Target, the toxin HicA: MNRLPALNAKKLAGILKKLGFEPVRQRGSHIFFRHLDGRTTIVPFHAGESIDRSLVRQIIREIGSTPEEFSKYL

Starting design, an 85-residue minibinder: EEGRLLTPEEERRARAAFRHLAEGAPGAARRKARRYARRPPRTPRDLFRVLASFQGEVSGELLDDALDKFGDPMIDAYLHWKARQ

Predicted structure:
Amino acid sequence: MNRLPALNAKKLAGILKKLGFEPVRQRGSHIFFRHLDGRTTIVPFHAGESIDRSLVRQIIREIGSTPEEFSKYL
Amino acid sequence: EEGRLLTPEEERRARAAFRHLAEGAPGAARRKARRYARRPPRTPRDLFRVLASFQGEVSGELLDDALDKFGDPMIDAYLHWKARQ
Repeated sequence: MNRLPALNAKKLAGILKKLGFEPVRQRGSHIFFRHLDGRTTIVPFHAGESIDRSLVRQIIREIGSTPEEFSKYL
Repeated sequence: EEGRLLTPEEERRARAAFRHLAEGAPGAARRKARRYARRPPRTPRDLFRVLASFQGEVSGELLDDALDKFGDPMIDAYLHWKARQ
């Protein structure tokens, strides 16, 4: 079963950076990420907590990836 | 909770968000954004549906800028609502 493991915001942000996304703005606990090709996503940052799996799947969709491809960076 | 009415502050922020979309959007998306700036949705659920409807009609950057107008609690609510769709 190809389930994504639990991720915290630090790990997710690190993967986004590997994929060419850079943080460009923070609004409270939300960090906005942008890629030079125009793709964007928003990551909720709550120190020490895992991000809801449904939000992780939404972010993966927004960056044009799949859970299978994304898992290779874990 | 998503069926409750927007507060006056949330309504002001919604108007600002739709004005921002209208300033940056092309063609039909601009006209749509202007309509909602004049008469914003009255509940968070309807607001989120309308905001999501701009995906693919405006740049992701422009939509994110509009979302930023709402502040942290409403951004969080929108993201969780969207993830359930």

The site on HicA was built around strands carrying Arg25, Arg27, His30, Phe32, Arg34 and Ile42, which placed positive charges beside aromatic and aliphatic surface. Loops contributed Gly28, Ser29, His46 and Asp52, and a helical stretch supplied Ser54, Leu55, Gln58 and Glu62. In the starting design, binder helix 4 presented Glu61, Asp64, Asp65 and Asp68 to the arginine-rich part of the site. Binder helix 5 ran from the target's Ser29 loop to its helical stretch, presenting Asp72, Ile75, Asp76, Leu79, Lys82 and Ala83.

All structures and effects on binding were obtained by computation, and none was measured experimentally. Each candidate was made from and compared with the baseline, the best design up to that point, which was initially the starting design.

For this binder, Ile75→Phe was predicted to hinder binding severely. Ile75, on helix 5, had rested against target Arg27 and His30, whereas the phenylalanine variant could not be placed on the target with confidence. The larger, rigid ring may have been hard to accommodate in this interface, although no reliable contacts were available to confirm that.

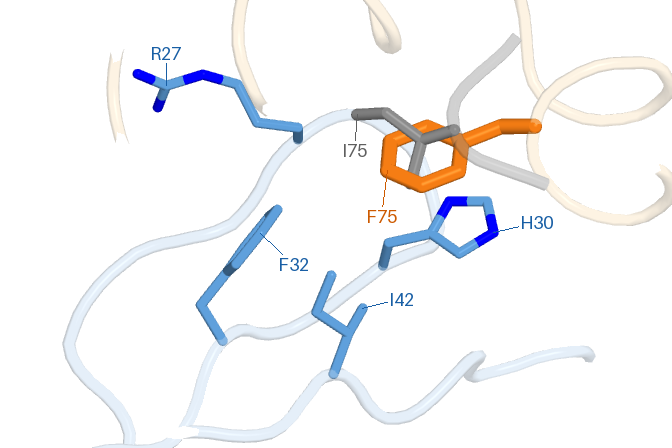
Ile75→Phe is shown with target Arg27, His30, Phe32 and Ile42, with the old side chain in gray, the new one in orange and the target residues in blue. Each close-up shows one of several predicted models, with close polar atoms joined by dashes; only those that persist from model to model count as bonds in the text.

Once Asp68→Ser was introduced, the modelled interaction with the target strengthened. Asp68, on helix 4, had formed salt bridges with target Arg25 and Arg27; serine gave up both but still lay against Arg27. Elsewhere, binder Asp72 gained contact with target His30, and binder Asp76 gained a hydrogen bond to target His46. A smaller side chain may have let helix 5 settle more favorably, outweighing the lost charge pairs. This candidate became the baseline.

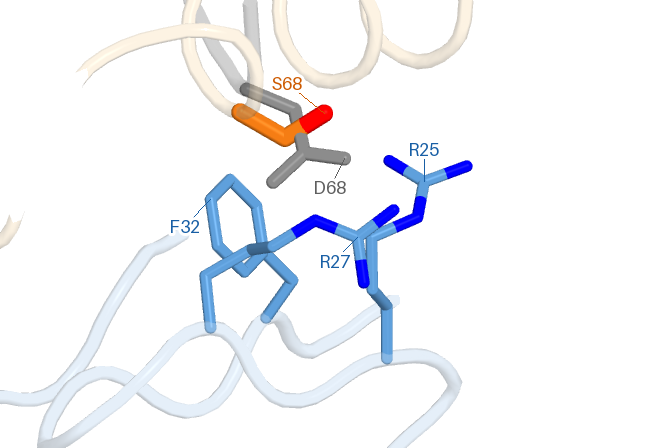
Asp68→Ser is shown with target Arg25, Arg27 and Phe32.

The Ile75→Phe replacement was then assessed in the Ser68 baseline, and its predicted binding was judged far worse. Isoleucine here touched only target His30, while phenylalanine also reached Phe32 and Ile42. However, binder Asp76 shifted its packing from target His30 to His46, and binder Ala83 lost contact with target Leu55. The ring possibly won its extra contacts by disturbing the rest of helix 5.

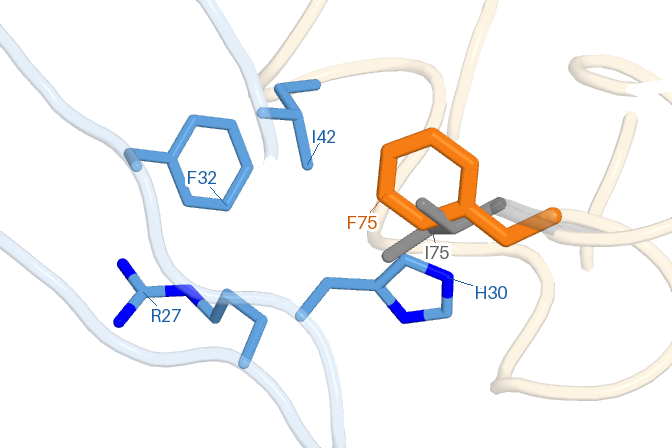
Ile75→Phe is shown in the Ser68 background with target Arg27, His30, Phe32 and Ile42.

Leu79→Tyr was expected to render the binder far less potent than the baseline at binding the target. Leu79, on helix 5, had made a nonpolar contact with target Ile42, and no dependable binding arrangement emerged with tyrosine. A longer, flat side chain ending in a hydroxyl plausibly fitted this aliphatic surface less well than leucine did.

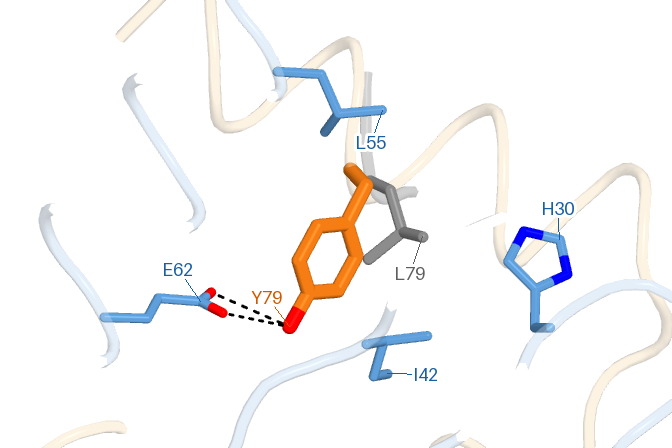
Leu79→Tyr is shown with target His30, Ile42, Leu55 and Glu62.

For Asp64→Val, the computed effect on binding was unfavorable. In the baseline, Asp64 on helix 4 lay against target Phe32. Valine kept that contact and added one with Thr40, so the contacts did not explain the decline. Simply placing a nonpolar side chain beside the target's aromatic ring was evidently insufficient.

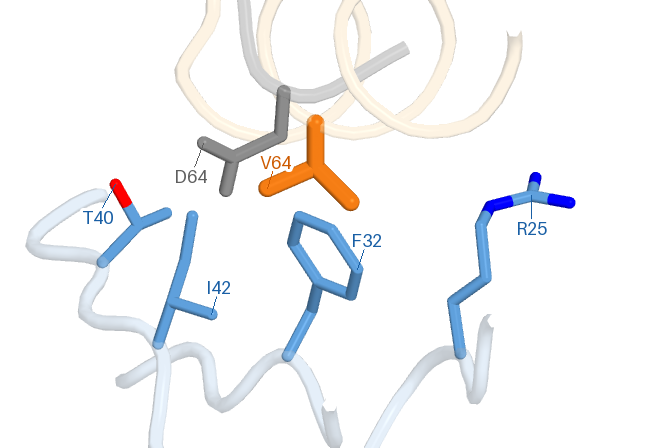
Asp64→Val is shown with target Arg25, Phe32, Thr40 and Ile42.

With Asp72→Thr included, the binder was predicted to underperform the baseline by a wide margin. Asp72, on helix 5, had nestled against target Gly28, Ser29 and His30, forming hydrogen bonds with the Ser29 backbone and the Ser29 and His30 side chains. Threonine only grazed this segment, and binder Asp76 also lost its hydrogen bonds to target His30 and His46. A hydroxyl apparently could not stand in for a carboxylate that accepted several hydrogen bonds at once.

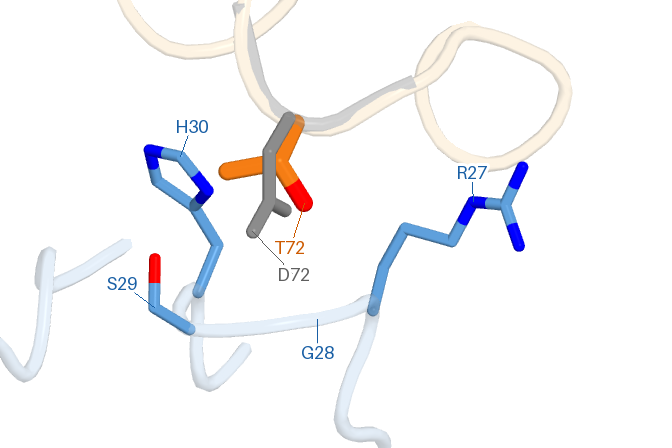
Asp72→Thr is shown with target Arg27, Gly28, Ser29 and His30.

In this binder, Ser68→Asn hindered modelled binding. Serine had touched target Arg27, whereas asparagine leaned on Arg25 and made a backbone hydrogen bond with Arg27. Both contacts that had arrived with serine disappeared: binder Asp72 no longer packed against target His30, and binder Asp76 lost its hydrogen bond to target His46. This suggested that bulk at position 68 influenced the seating of helix 5.

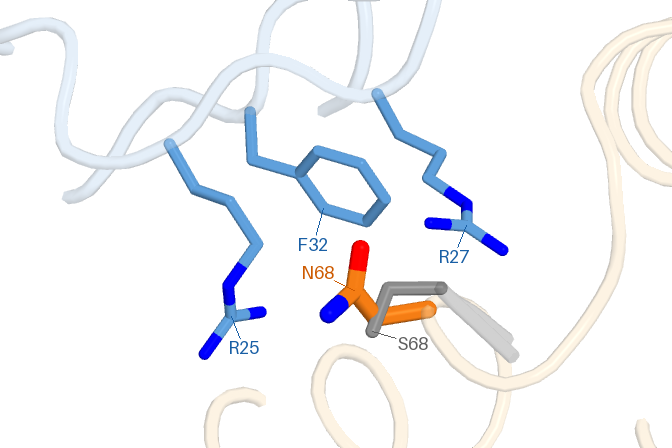
Ser68→Asn is shown with target Arg25, Arg27 and Phe32.

Once Ser68→Gln was introduced, the predicted interaction weakened. Where serine had met only target Arg27, glutamine lay across Arg25, Arg27 and Phe32, with a hydrogen bond to Arg25 and a backbone hydrogen bond with Arg27. These richer contacts did not account for the result; the cost of confining a long, flexible polar side chain may have exceeded their benefit. Ser68 was retained.

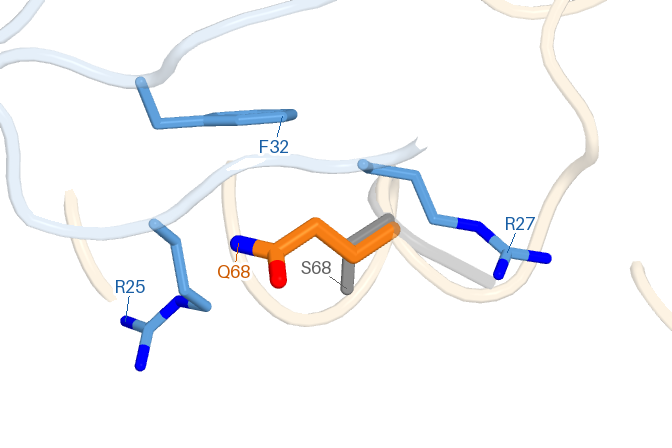
Ser68→Gln is shown with target Arg25, Arg27 and Phe32.

The Ala83→Lys variant was compared with the baseline, and its computed binding was judged much worse. Ala83, near the end of helix 5, had sat against target Ser54 and Leu55. Lysine preserved both contacts and added a salt bridge with Asp52, so the contacts left the loss unexplained. One possibility was that this end of the helix needed a small residue to approach the target comfortably.

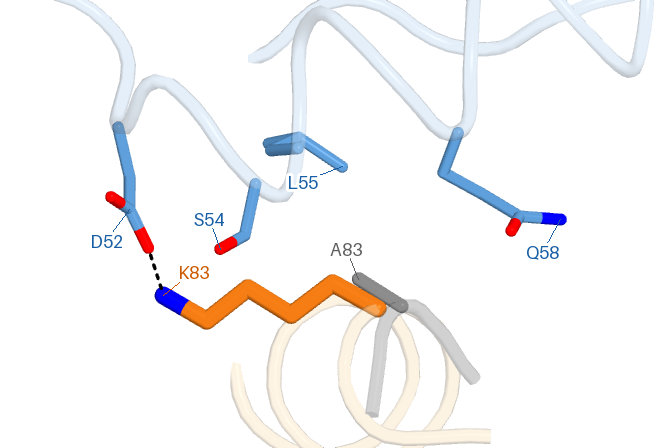
Ala83→Lys is shown with target Asp52, Ser54, Leu55 and Gln58.

Asp65→Tyr was expected to leave the binder about as potent as the baseline at binding the target. On helix 4, the salt bridge from Asp65 to target Arg25 gave way to tyrosine packing against the same arginine, and binder Ser68 gained contact with target Phe32. Aromatic rings can associate well with arginine, so one interaction may have offset the other. The replacement was not carried forward.

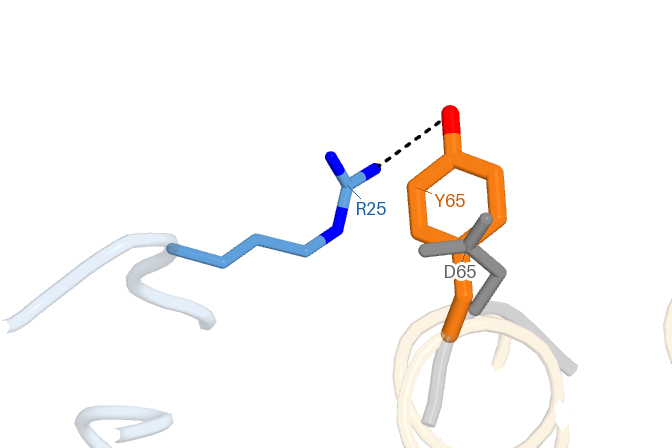
Asp65→Tyr is shown with target Arg25.

The predicted effect of Leu79→His on binding was strongly unfavorable. Leucine had packed against target Ile42, but the histidine variant yielded no trustworthy model of the complex. Together with the tyrosine result, this suggested that rings bearing polar groups were poor substitutes for an aliphatic side chain at this point on helix 5.

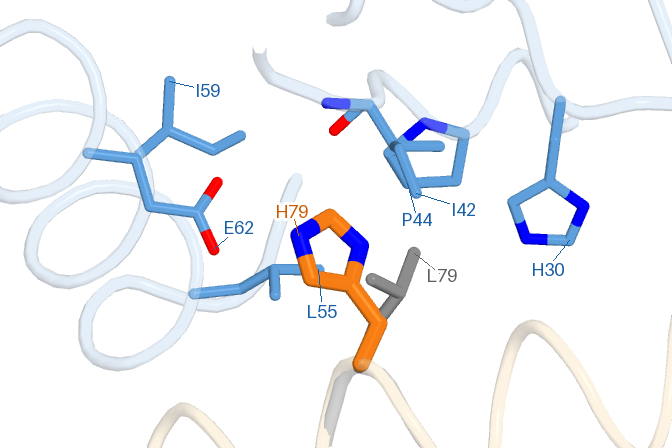
Leu79→His is shown with target His30, Ile42, Pro44, Leu55, Ile59 and Glu62.

With Asp72→Leu included, the binder fell far short of the baseline in computed binding, and its position on the target became uncertain. Leucine branches at the same carbon as aspartate, but its side chain cannot form hydrogen bonds. The loss therefore probably reflected the absence of a polar partner for target Ser29 and His30.

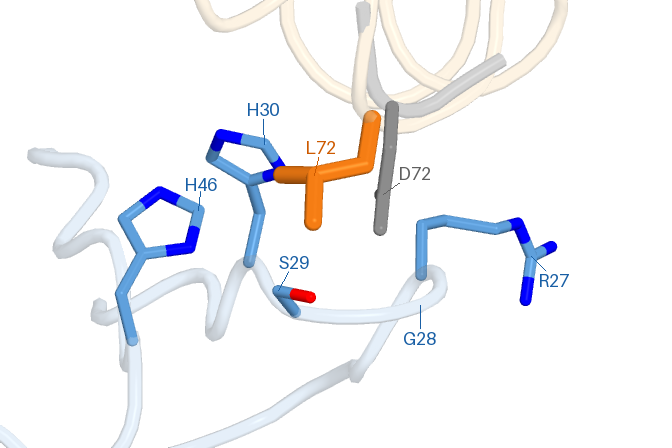
The Asp72→Leu variant is laid onto the baseline's pose and shown with target Arg27, Gly28, Ser29, His30 and His46.

For this binder, Asp76→Pro greatly hindered predicted binding. Asp76, on helix 5, had hydrogen-bonded to target His30 and His46, whereas proline merely touched His30. Binder Asp72 also lost its hold on His30, and binder Ala83 parted from target Leu55, although binder Ile75 gained contact with target Phe32. Proline lacks the backbone amide hydrogen that a helix relies on, so it may have distorted helix 5 as well as removing the carboxylate.

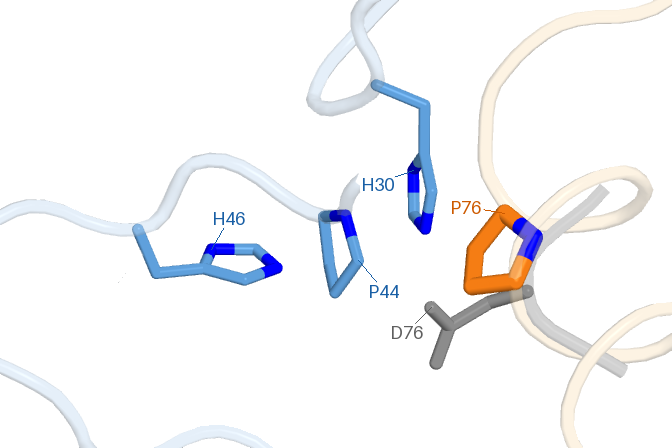
Asp76→Pro is shown with target His30, Pro44 and His46.

Once Asp72→His was introduced, the computed interaction weakened sharply, and no bound arrangement could be assigned reliably. Histidine can form hydrogen bonds, but its bulky, mostly neutral ring presumably could not reproduce those between aspartate and target Ser29 and His30. As with threonine, polarity alone seemed insufficient at this position.

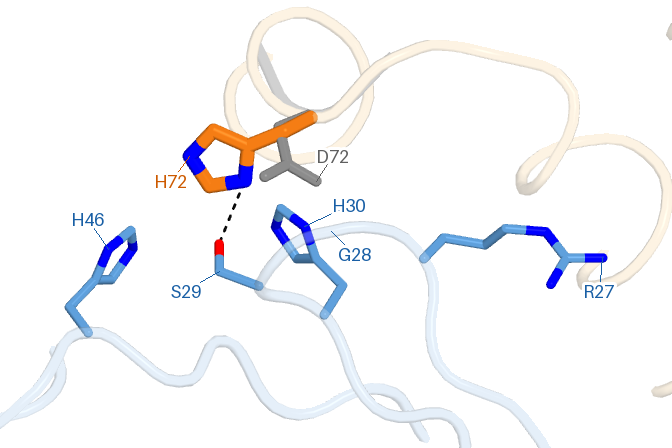
Asp72→His is shown with target Arg27, Gly28, Ser29, His30 and His46.

The Asp64→Arg variant was assessed against the baseline, and its predicted binding was judged far worse. Aspartate had contacted target Phe32, while arginine left the placement of the binder unresolved. A long, positively charged side chain may have been repelled by a surface that already carried target Arg25, Arg27 and Arg34.

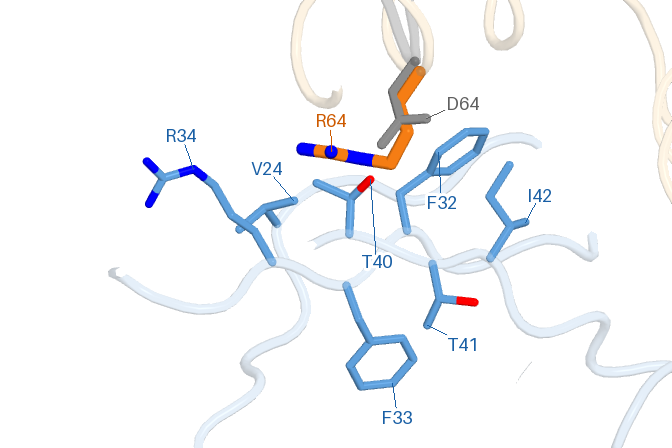
Asp64→Arg is shown with target Val24, Phe32, Phe33, Arg34, Thr40, Thr41 and Ile42.

Asp64→Phe was expected to make the binder more potent than the baseline at binding the target. Aspartate had touched only target Phe32, but phenylalanine also spread over Arg25, Gln26, Arg27, His30, Ile31 and Ile42. Binder Glu61 gained packing against target Arg25 and Phe32, and binder Asp65 against Arg25, while binder Asp76 and Ala83 lost packing against target His30 and Leu55, respectively. A broad, uncharged ring seemed to cover the strands in a way that short valine and cationic arginine could not. This candidate, carrying Phe64 and Ser68, became the baseline.

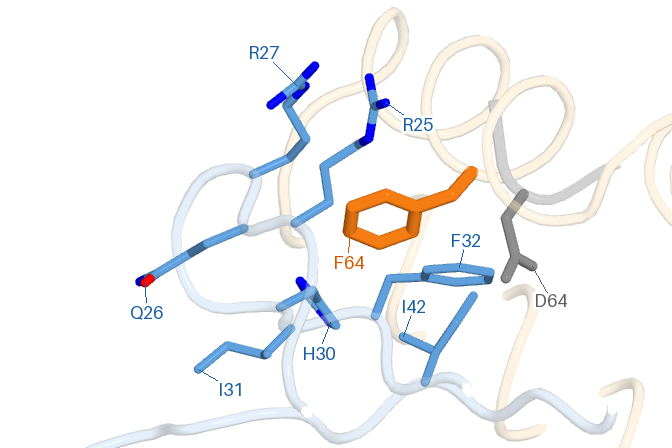
Asp64→Phe is shown with target Arg25, Gln26, Arg27, His30, Ile31, Phe32 and Ile42.

For Asp72→Thr in the Phe64 baseline, the computed effect on binding was unfavorable. Threonine stayed in contact with target His30 but lost the packing against Gly28 and Ser29 and all of aspartate's hydrogen bonds. The penalty was milder than before, perhaps because Phe64 helped hold the binder in place, but aspartate remained preferable and was kept.

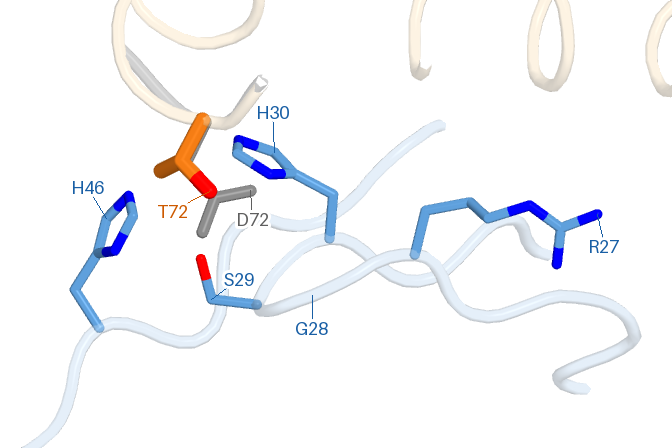
Asp72→Thr is shown in the Phe64 background with target Arg27, Gly28, Ser29, His30 and His46.

With Ile75→Phe included in the Phe64 baseline, the binder was predicted to outbind that baseline. Isoleucine had contacted only target His30, while phenylalanine reached both His30 and Ile42, and the sole loss elsewhere was the contact of binder Asp72 with target Gly28. The same replacement had been strongly unfavorable in a background differing only at position 64, so its benefit depended on Phe64. Both rings touched target His30 and Ile42, and Phe64 may have adjusted the interface so that they formed a continuous nonpolar patch. The replacement was retained.

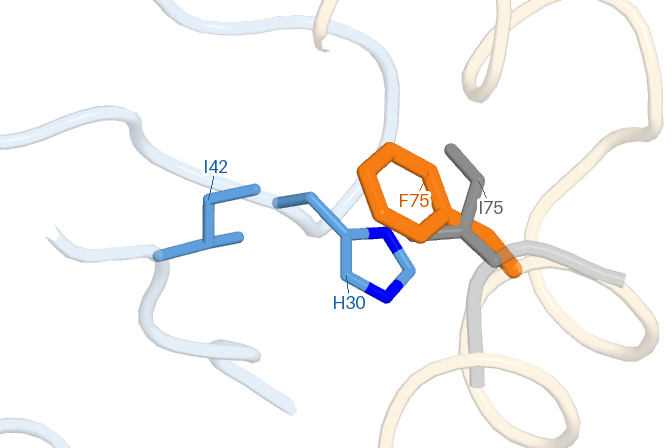
Ile75→Phe is shown in the Phe64 background with target His30 and Ile42.

The best design overall carried Asp64→Phe/Asp68→Ser/Ile75→Phe. Its predicted binding was far better than that of the starting design, and its interface was modelled with confidence.

Best design: EEGRLLTPEEERRARAAFRHLAEGAPGAARRKARRYARRPPRTPRDLFRVLASFQGEVSGELLFDALSKFGDPMFDAYLHWKARQ

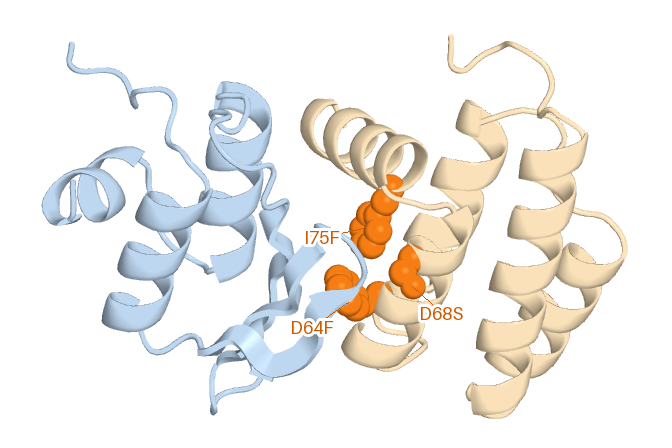
The whole final complex is shown with HicA in pale blue, the binder in pale orange and the side chains that differ from the starting design as orange spheres.

Taken together, the predictions favored a binder that covered the HicA strands with aromatic side chains and met the adjoining serine and histidines with carboxylates. Binder Phe64 supplied the broadest packing, around target Phe32, and Phe75 was favored beside target His30 and Ile42 only when Phe64 was present; otherwise isoleucine was much preferred. Binder Asp72 hydrogen-bonded to target Ser29 and His30, and binder Asp76 to target His30 and His46. Leucine was preferred at binder position 79, which in the best design lay against target Pro44 and Leu55. Small residues were favored at position 68, beside target Arg27, and at position 83, beside target Ser54 and Gln58. Position 65 accepted either aspartate or tyrosine against target Arg25, while the salt bridges from binder Glu61 and Lys82 to target Arg34 and Glu62, respectively, went untested.

The predictions disfavored valine or arginine at binder position 64, the larger polar residues tried at 68, threonine, leucine or histidine at 72, proline at 76, polar rings at 79 and lysine at 83. Added contacts and salt bridges did not by themselves improve predicted binding, and every favored replacement left the hydrogen bonds of binder Asp72 and Asp76 intact.